# Reading the binding surface of D-aminoacyl-tRNA deacylase

A histidine sits one residue from the end of D-aminoacyl-tRNA deacylase, our target, on a strand that pairs with a strand of a 78-residue minibinder. A binder helix lies alongside.

Target: MIALLQRVNFADITVDGSCIASMKNGVLAFIAFEKGDTAEKSRRMLDRILKYRIFSDSEGKMNLNVNEAGGNLMLVSQFTLAADTDRGNRPSFDPAMPPQEARQMYDELVAYARSVKPGVQTGEFAADMKIRLENDGPVTISLHI

Starting binder: GSNFLIPKNPEKFIEIMRQAMQKARRMAEARGIDLKGKEYVIIYSPEKNALIAIVEVNGEKLRLEVFNAEELAKLEAQ

Modelled complex:
């Protein structure tokens, strides 16, 4: 399972001309499921995302997690993170969880996320999402579990 | 500046980090470490202006400099 995290001043998602998700400052998390990923691993990933210390405290040190900083969380499904290009120029998605299974895993992850952090914003699985964001510094983290 | 800049376009960011994960696997493999099924993280180090993979092997943390500043600049220019 893969997650890419960005600290943002804002993010929003538009699908077919309609805004479906919007948040001010927080964490934007791109999520990909791989074959063999479990719901337990998915919940463990969410817990790690929420605990990662990427926000500055009053002394300017990155000692705060998103909840301690009063920030928001937006989850976006991004299956291309599981792409493999070691075998040629064209990406292979063989490591990626099949779409029907990944949709179920994503829905369960969102439900869990909302149970532990109210107000979590989400994209639409497999939609043509137009994402707008303002990055808040060069803080980026890739988590692979 | 000289620091890694995260693009506003999330597709570019995703591609750079995907390539970083693949290179981390190759670098670990060269050391006899198979990262398939292992937990690891890739972070941006502002101090080194580099992407660093951190992998736990036999209770030790291995730090791999996956992309330095020059390599990051080339990836961003593509």
């Amino acid at each position: 399972m893969i997650a890419l995290l960005q600290r943002v001043n804002f993010a929003d998602i538009t699908v077919d001309g309609s805004c479906i998700a919007s948040m001010k400052n927080g964490v934007l998390a791109f999520i990909a499921f791989e074959k063999g990923d479990t719901a337990e691993k998915s919940r463990r990933m969410l817990d790690r995302i929420l605990k990662y210390r990427i926000f500055s405290d009053s002394e300017g040190k990155m000692n705060l997690n998103v909840n301690e900083a009063g920030g928001n969380l937006m989850l976006v499904s991004q299956f291309t993170l599981a792409a493999d290009t070691d075998r040629g120029n064209r990406p292979s998605f063989d490591p990626a969880m099949p779409p029907q299974e990944a949709r179920q895993m994503y829905d369960e992850l969102v439900a869990y996320a909302r149970s532990v952090k109210p107000g979590v914003q989400t994209g639409e699985f497999a939609a043509d999402m137009k994402i707008r964001l303002e990055n808040d510094g060069p803080v980026t983290i890739s988590l692979h579990i | 500046g000289s620091n890694f800049l995260i693009p506003k376009n999330p597709e570019k960011f995703i591609e750079i980090m995907r390539q970083a994960m693949q290179k981390a696997r190759r670098m670990a493999e060269a050391r006899g470490i198979d990262l398939k099924g292992k937990e690891y993280v890739i972070i941006y180090s502002p101090e080194k202006n580099a992407l660093i993979a951190i992998v736990e092997v036999n209770g030790e943390k291995l730090r791999l400099e996956v992309f330095n500043a020059e390599e990051l600049a080339k990836l961003e220019a593509q």

Every structure and effect here comes from a computed model of the complex, and none is measured. Each round changes the baseline, the best binder so far.

## The paired strand and its neighbors

Problem: Binder Y40 lies against that target histidine, H144, and their backbones hydrogen-bond. What should Y40->W do to binding?

Solution: Predicted binding improves, and W40 enters the baseline. Both contacts persist, and binder M21 now meets H144 too. The broader ring probably helps enclose the histidine.

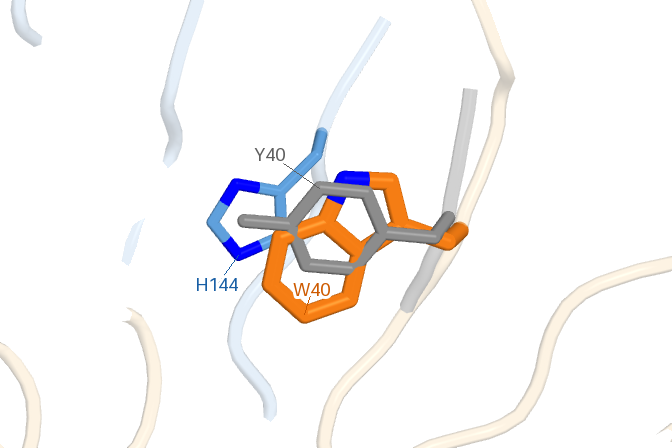
Y40->W beside target H144, with the old side chain gray, the new orange and target residues blue. Throughout, dashed lines are the polar contacts of just the one model drawn; the description keeps to bonds found in a majority of the models.

Problem: Binder E39 forms salt bridges with target R44 and R48 and touches I145. Binder F4 grazes target P138, and I43 grazes Y52, T140 and I141. Does F4->Q/E39->I/I43->V outperform the baseline?

Solution: No, it is predicted to bind far worse. Q4 hydrogen-bonds to the target's N135 backbone and V43 rests on I141, but I39 only leans on R48. The lost charge pairing is a plausible cause, though not isolated.

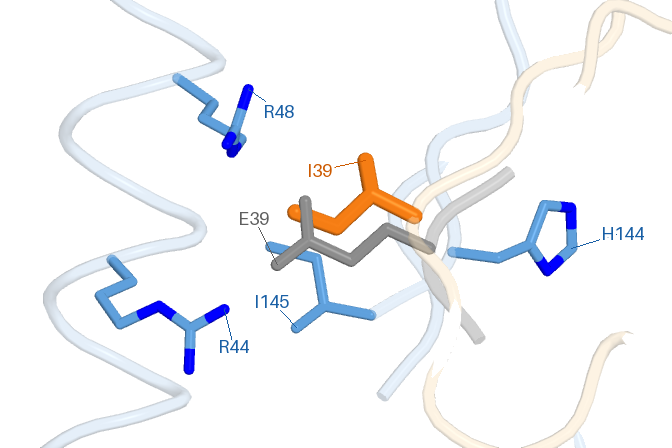
E39->I with target R44, R48, H144 and I145.

Problem: Binder Q22, on the helix, hydrogen-bonds to target T85 and touches D86. Does Q22->M make the binder less effective?

Solution: No, it looks equally effective in the model, and Q22 stays. Methionine rests against target D84 and D86, so the hydrogen bond seems dispensable.

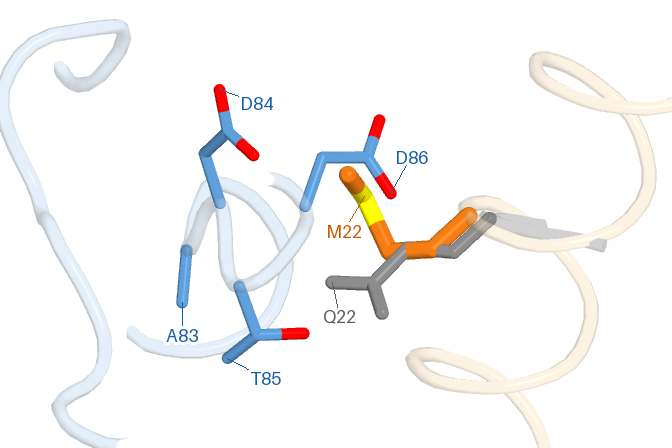
Q22->M with target A83, D84, T85 and D86.

Problem: What do we expect from E39->D, which shortens the binder acid paired with target R44 and R48?

Solution: Binding is likely comparable, and E39 stays. Aspartate keeps both arginines and I145, although binder R26 loses its salt bridge to target D86. Charge seems to matter more here than length.

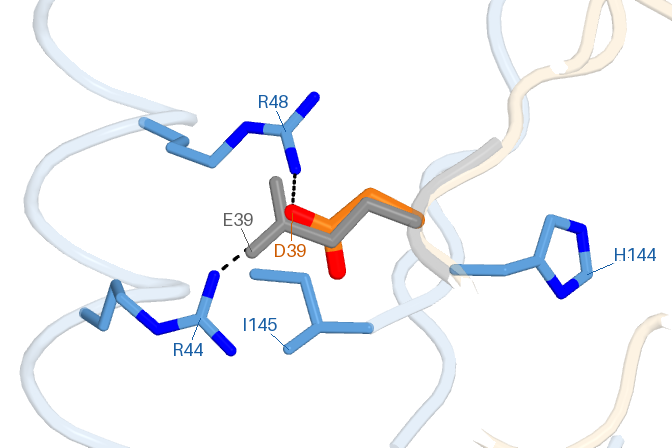
E39->D with target R44, R48, H144 and I145.

## Where the helix and strand meet the target

Problem: Binder F4 skims target P138, R18 hydrogen-bonds to the T80 backbone and touches A83, and Y44 sits on P138 while pairing with the T140 backbone. Does F4->E/R18->G/Y44->F beat the baseline?

Solution: No, it is predicted to underperform. F44 keeps the tyrosine's contacts, E4 has no lasting partner, and G18 only brushes target T85. Suspicion falls on glycine, which removes the arginine's reach and tends to destabilize helices.

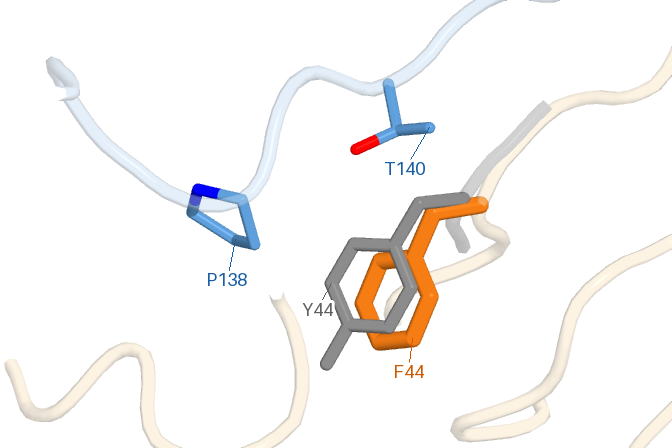
Y44->F with target P138 and T140.

Problem: Binder F13 covers target L4, Q6, F30 and T140; I14 meets F30, Q78 and L81; M21 meets I2, L81 and H144. Does F13->Y/I14->R/M21->Q weaken binding?

Solution: Yes, predicted binding falls sharply, and the model cannot place the binder reliably. Adding polar groups together to a largely oily patch may be too costly, but we cannot single one out.

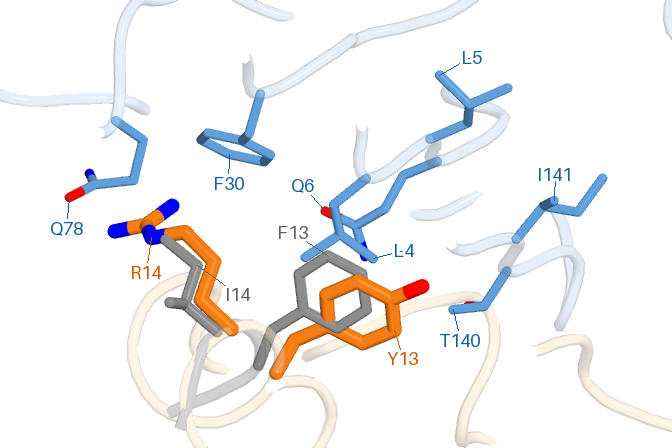
F13->Y/I14->R laid onto the earlier design's pose, near target L4, Q6, F30, Q78 and T140.

Problem: Binder R31 has no lasting target contact, W40 lies on target H144, and Y44 meets P138 and T140. How should R31->Q/W40->Y/Y44->W fare?

Solution: Binding is likely much impaired. Q31 remains unengaged. Y40 adds a hydrogen bond to H144, but binder M21 loses that histidine, and W44 gives up P138 and the backbone bond to T140. Undoing the first round and disturbing the strand pairing may both contribute.

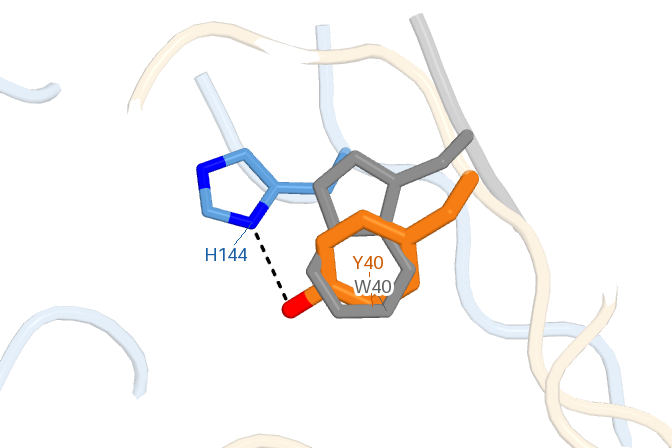
W40->Y beside target H144.

Problem: Binder I6 touches target N135 and P138, F13 covers the patch around L4, and V41 meets L143. Does I6->T/F13->E/V41->M outperform the baseline?

Solution: No, predicted performance is on par, so the baseline stands. T6 disengages, E13 hydrogen-bonds to target Q6 and T140, and M41 reaches Y52 as well as L143. Position 13 apparently borders enough polar surface to accept an acid, at least in this combination.

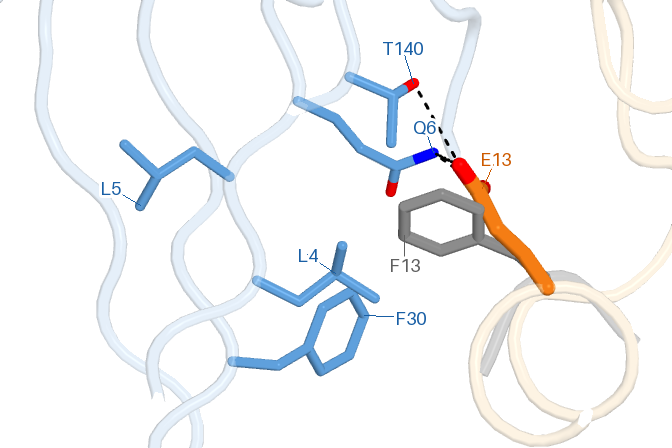
F13->E with target L4, Q6, F30 and T140.

## Along the helix face

Problem: Binder R26 forms a salt bridge with target D86. Does R26->Y make the binder less effective?

Solution: No, the prediction is about level, and R26 stays. Tyrosine lies against target R90 instead. Either the bridge is worth little or the new contact replaces it.

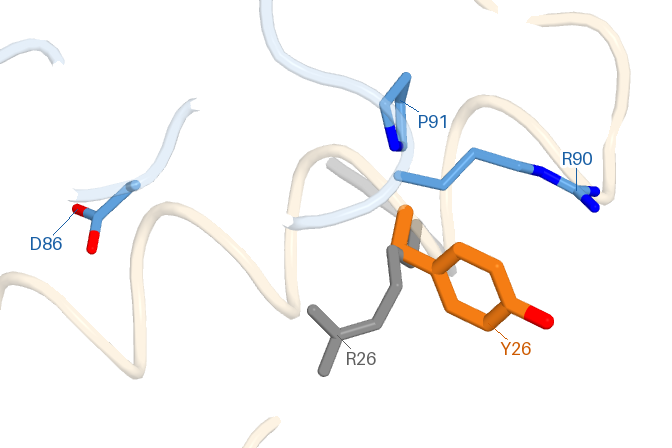
R26->Y with target D86, R90 and P91.

Problem: Binder I14 nestles against target F30, Q78 and L81, while R25 and K38 graze H144. What is expected of I14->N/R25->S/K38->R?

Solution: Binding is likely impaired. N14 keeps F30 and L81 but loses Q78, S25 disengages, and R38 still only skims H144. An amide against oily side chains is a reasonable suspect, though the changes are not separated.

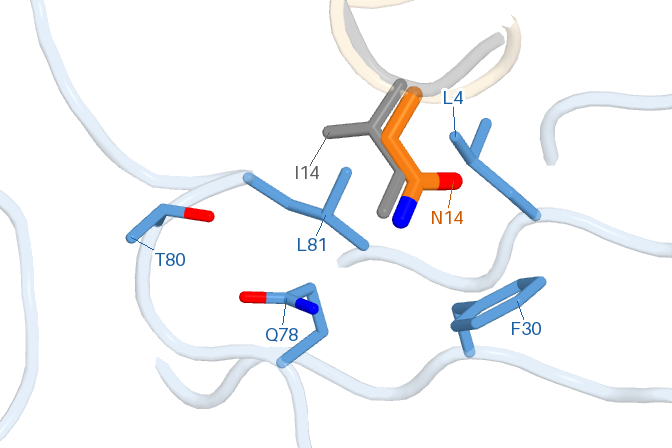
I14->N with target L4, F30, Q78, T80 and L81.

Problem: Binder M21 touches target I2, L81 and H144. Does M21->I outperform the baseline?

Solution: Yes, it is predicted to bind better, and I21 is carried forward. It keeps I2 and H144 and releases L81. Elsewhere, binder L5 gains a backbone hydrogen bond to target N135 and contact with P138 and T140. A compact, less flexible side chain may let the whole binder settle better.

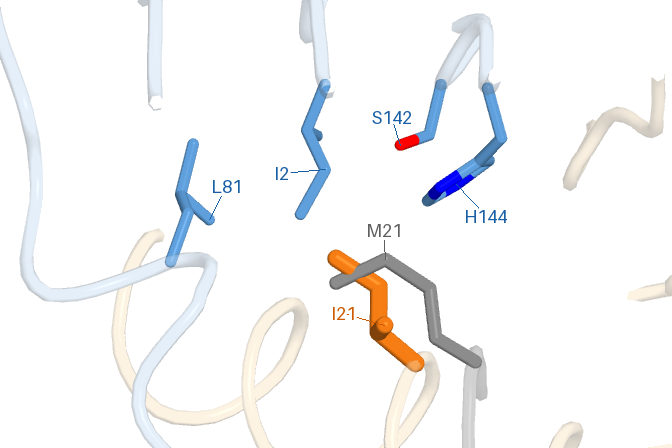
M21->I with target I2, L81, S142 and H144.

Problem: Binder R18 now runs along target T80, L81 and A83, hydrogen-bonds to T85 and the A83 backbone, and forms a salt bridge with D86. Does R18->T weaken binding?

Solution: Yes, predicted binding drops. Threonine touches only A83. Like glycine earlier, it seems too short to span this stretch of the target, and it has no charge to offer D86.

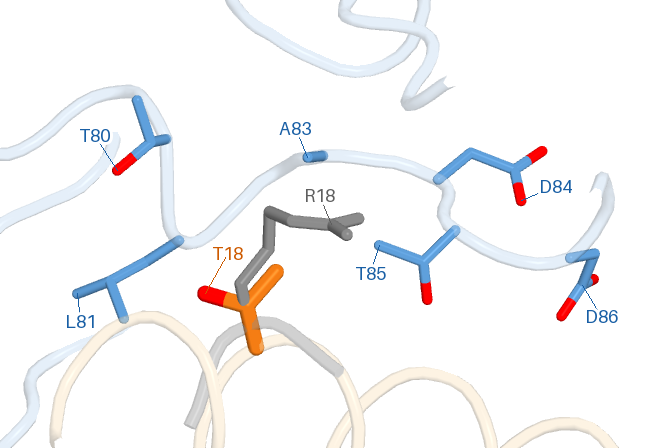
R18->T with target T80, L81, A83, T85 and D86.

## The helix and its flanking loops

Problem: Binder I6 now just brushes target N135, F13 touches L4, Q6 and T140, and K36 has no regular partner. What should I6->D/F13->M/K36->Y do?

Solution: Binding is likely improved, and all three changes join the baseline. D6 makes no lasting contact, M13 fits against target L4, Q6 and F30, and Y36 finds P95. Binder M17 also gains target L81 and S142, and binder P46 gains P138. Better nonpolar packing may explain the gain, but the credit belongs to the set.

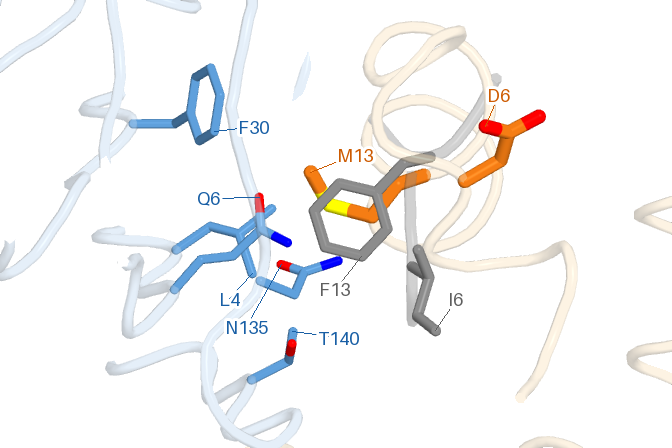
F13->M/I6->D with target L4, Q6, F30, N135 and T140.

Problem: Binder I14 meets target F30, Q78 and L81, I21 meets I2 and H144, and I43 meets I141. Does I14->W/I21->Y/I43->W beat the baseline?

Solution: No, it underperforms in the model. Each ring reaches further: W14 to target I131, Y21 to a hydrogen bond with E34, and W43 to M62. Yet binder M17 loses target L81 and S142, and binder R25 loses its salt bridge to E34. The added bulk may be displacing useful neighbors.

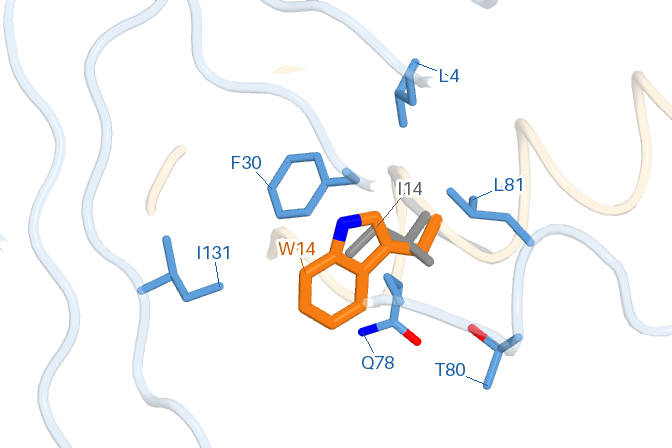
I14->W with target L4, F30, Q78, L81 and I131.

Problem: Binder M17 lies among target L4, L81 and S142. Does M17->K make the binder less effective?

Solution: Yes, it is predicted to be far less effective, and no trustworthy bound arrangement emerges. Lysine is similar in length, so the likely cost is burying a charge among leucines.

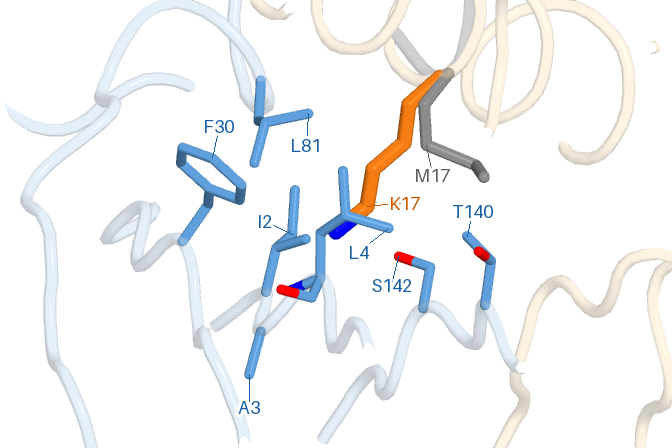
M17->K laid onto the earlier design's pose, near target L4, F30, L81 and S142.

Problem: Binder E29, further along the helix, has no persistent target contact. What do we expect from E29->Q?

Solution: Binding is likely comparable, and E29 stays. Glutamine finds no partner either, so this charge probably contributes little.

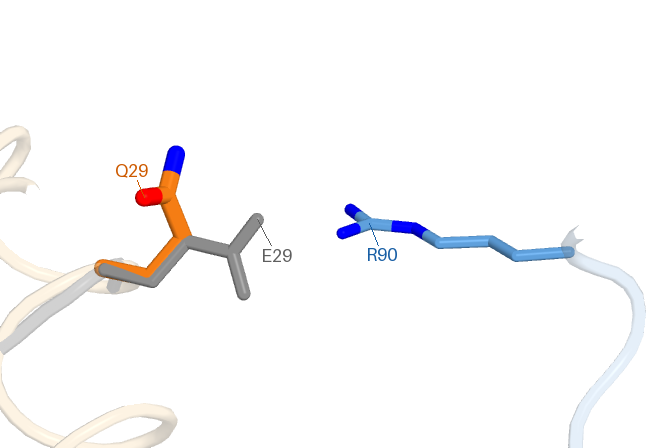
E29->Q with target R90.

## What the target wants

The best design carries I6->D/F13->M/M21->I/K36->Y/Y40->W. Its interface is modelled with confidence, and it is predicted to bind far better than the starting binder.

Final binder: GSNFLDPKNPEKMIEIMRQAIQKARRMAEARGIDLYGKEWVIIYSPEKNALIAIVEVNGEKLRLEVFNAEELAKLEAQ

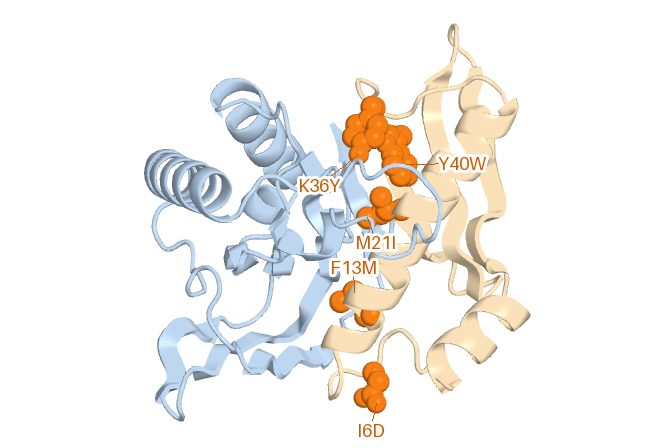
The final complex, target pale blue and binder pale orange, with side chains that differ from the start as orange spheres.

The predictions favor a binder strand, positions 40 to 44, paired with the backbone of target H144, S142 and T140. Tryptophan suits position 40 against the histidine, and Y44 rests on target P138. Just before the strand, position 39 seems to want an acid of either length for target R44 and R48.

On the helix, they favor moderately sized nonpolar side chains, I14, M17 and I21, over target I2, L4, F30 and L81. Position 13 appears more accommodating; methionine there and Y36 on target P95 belong to the same favorable set. Position 18 wants arginine's reach and charge across target T80 to D86, while binder positions 22, 26 and 29 each tolerate the substitution tried.

The clearest things to avoid are a positive charge at binder position 17 and a short side chain at 18. Combined changes also caution against polar groups at 14, losing the acid at 39, tryptophan at 44, and several large rings crowded into the interface at once.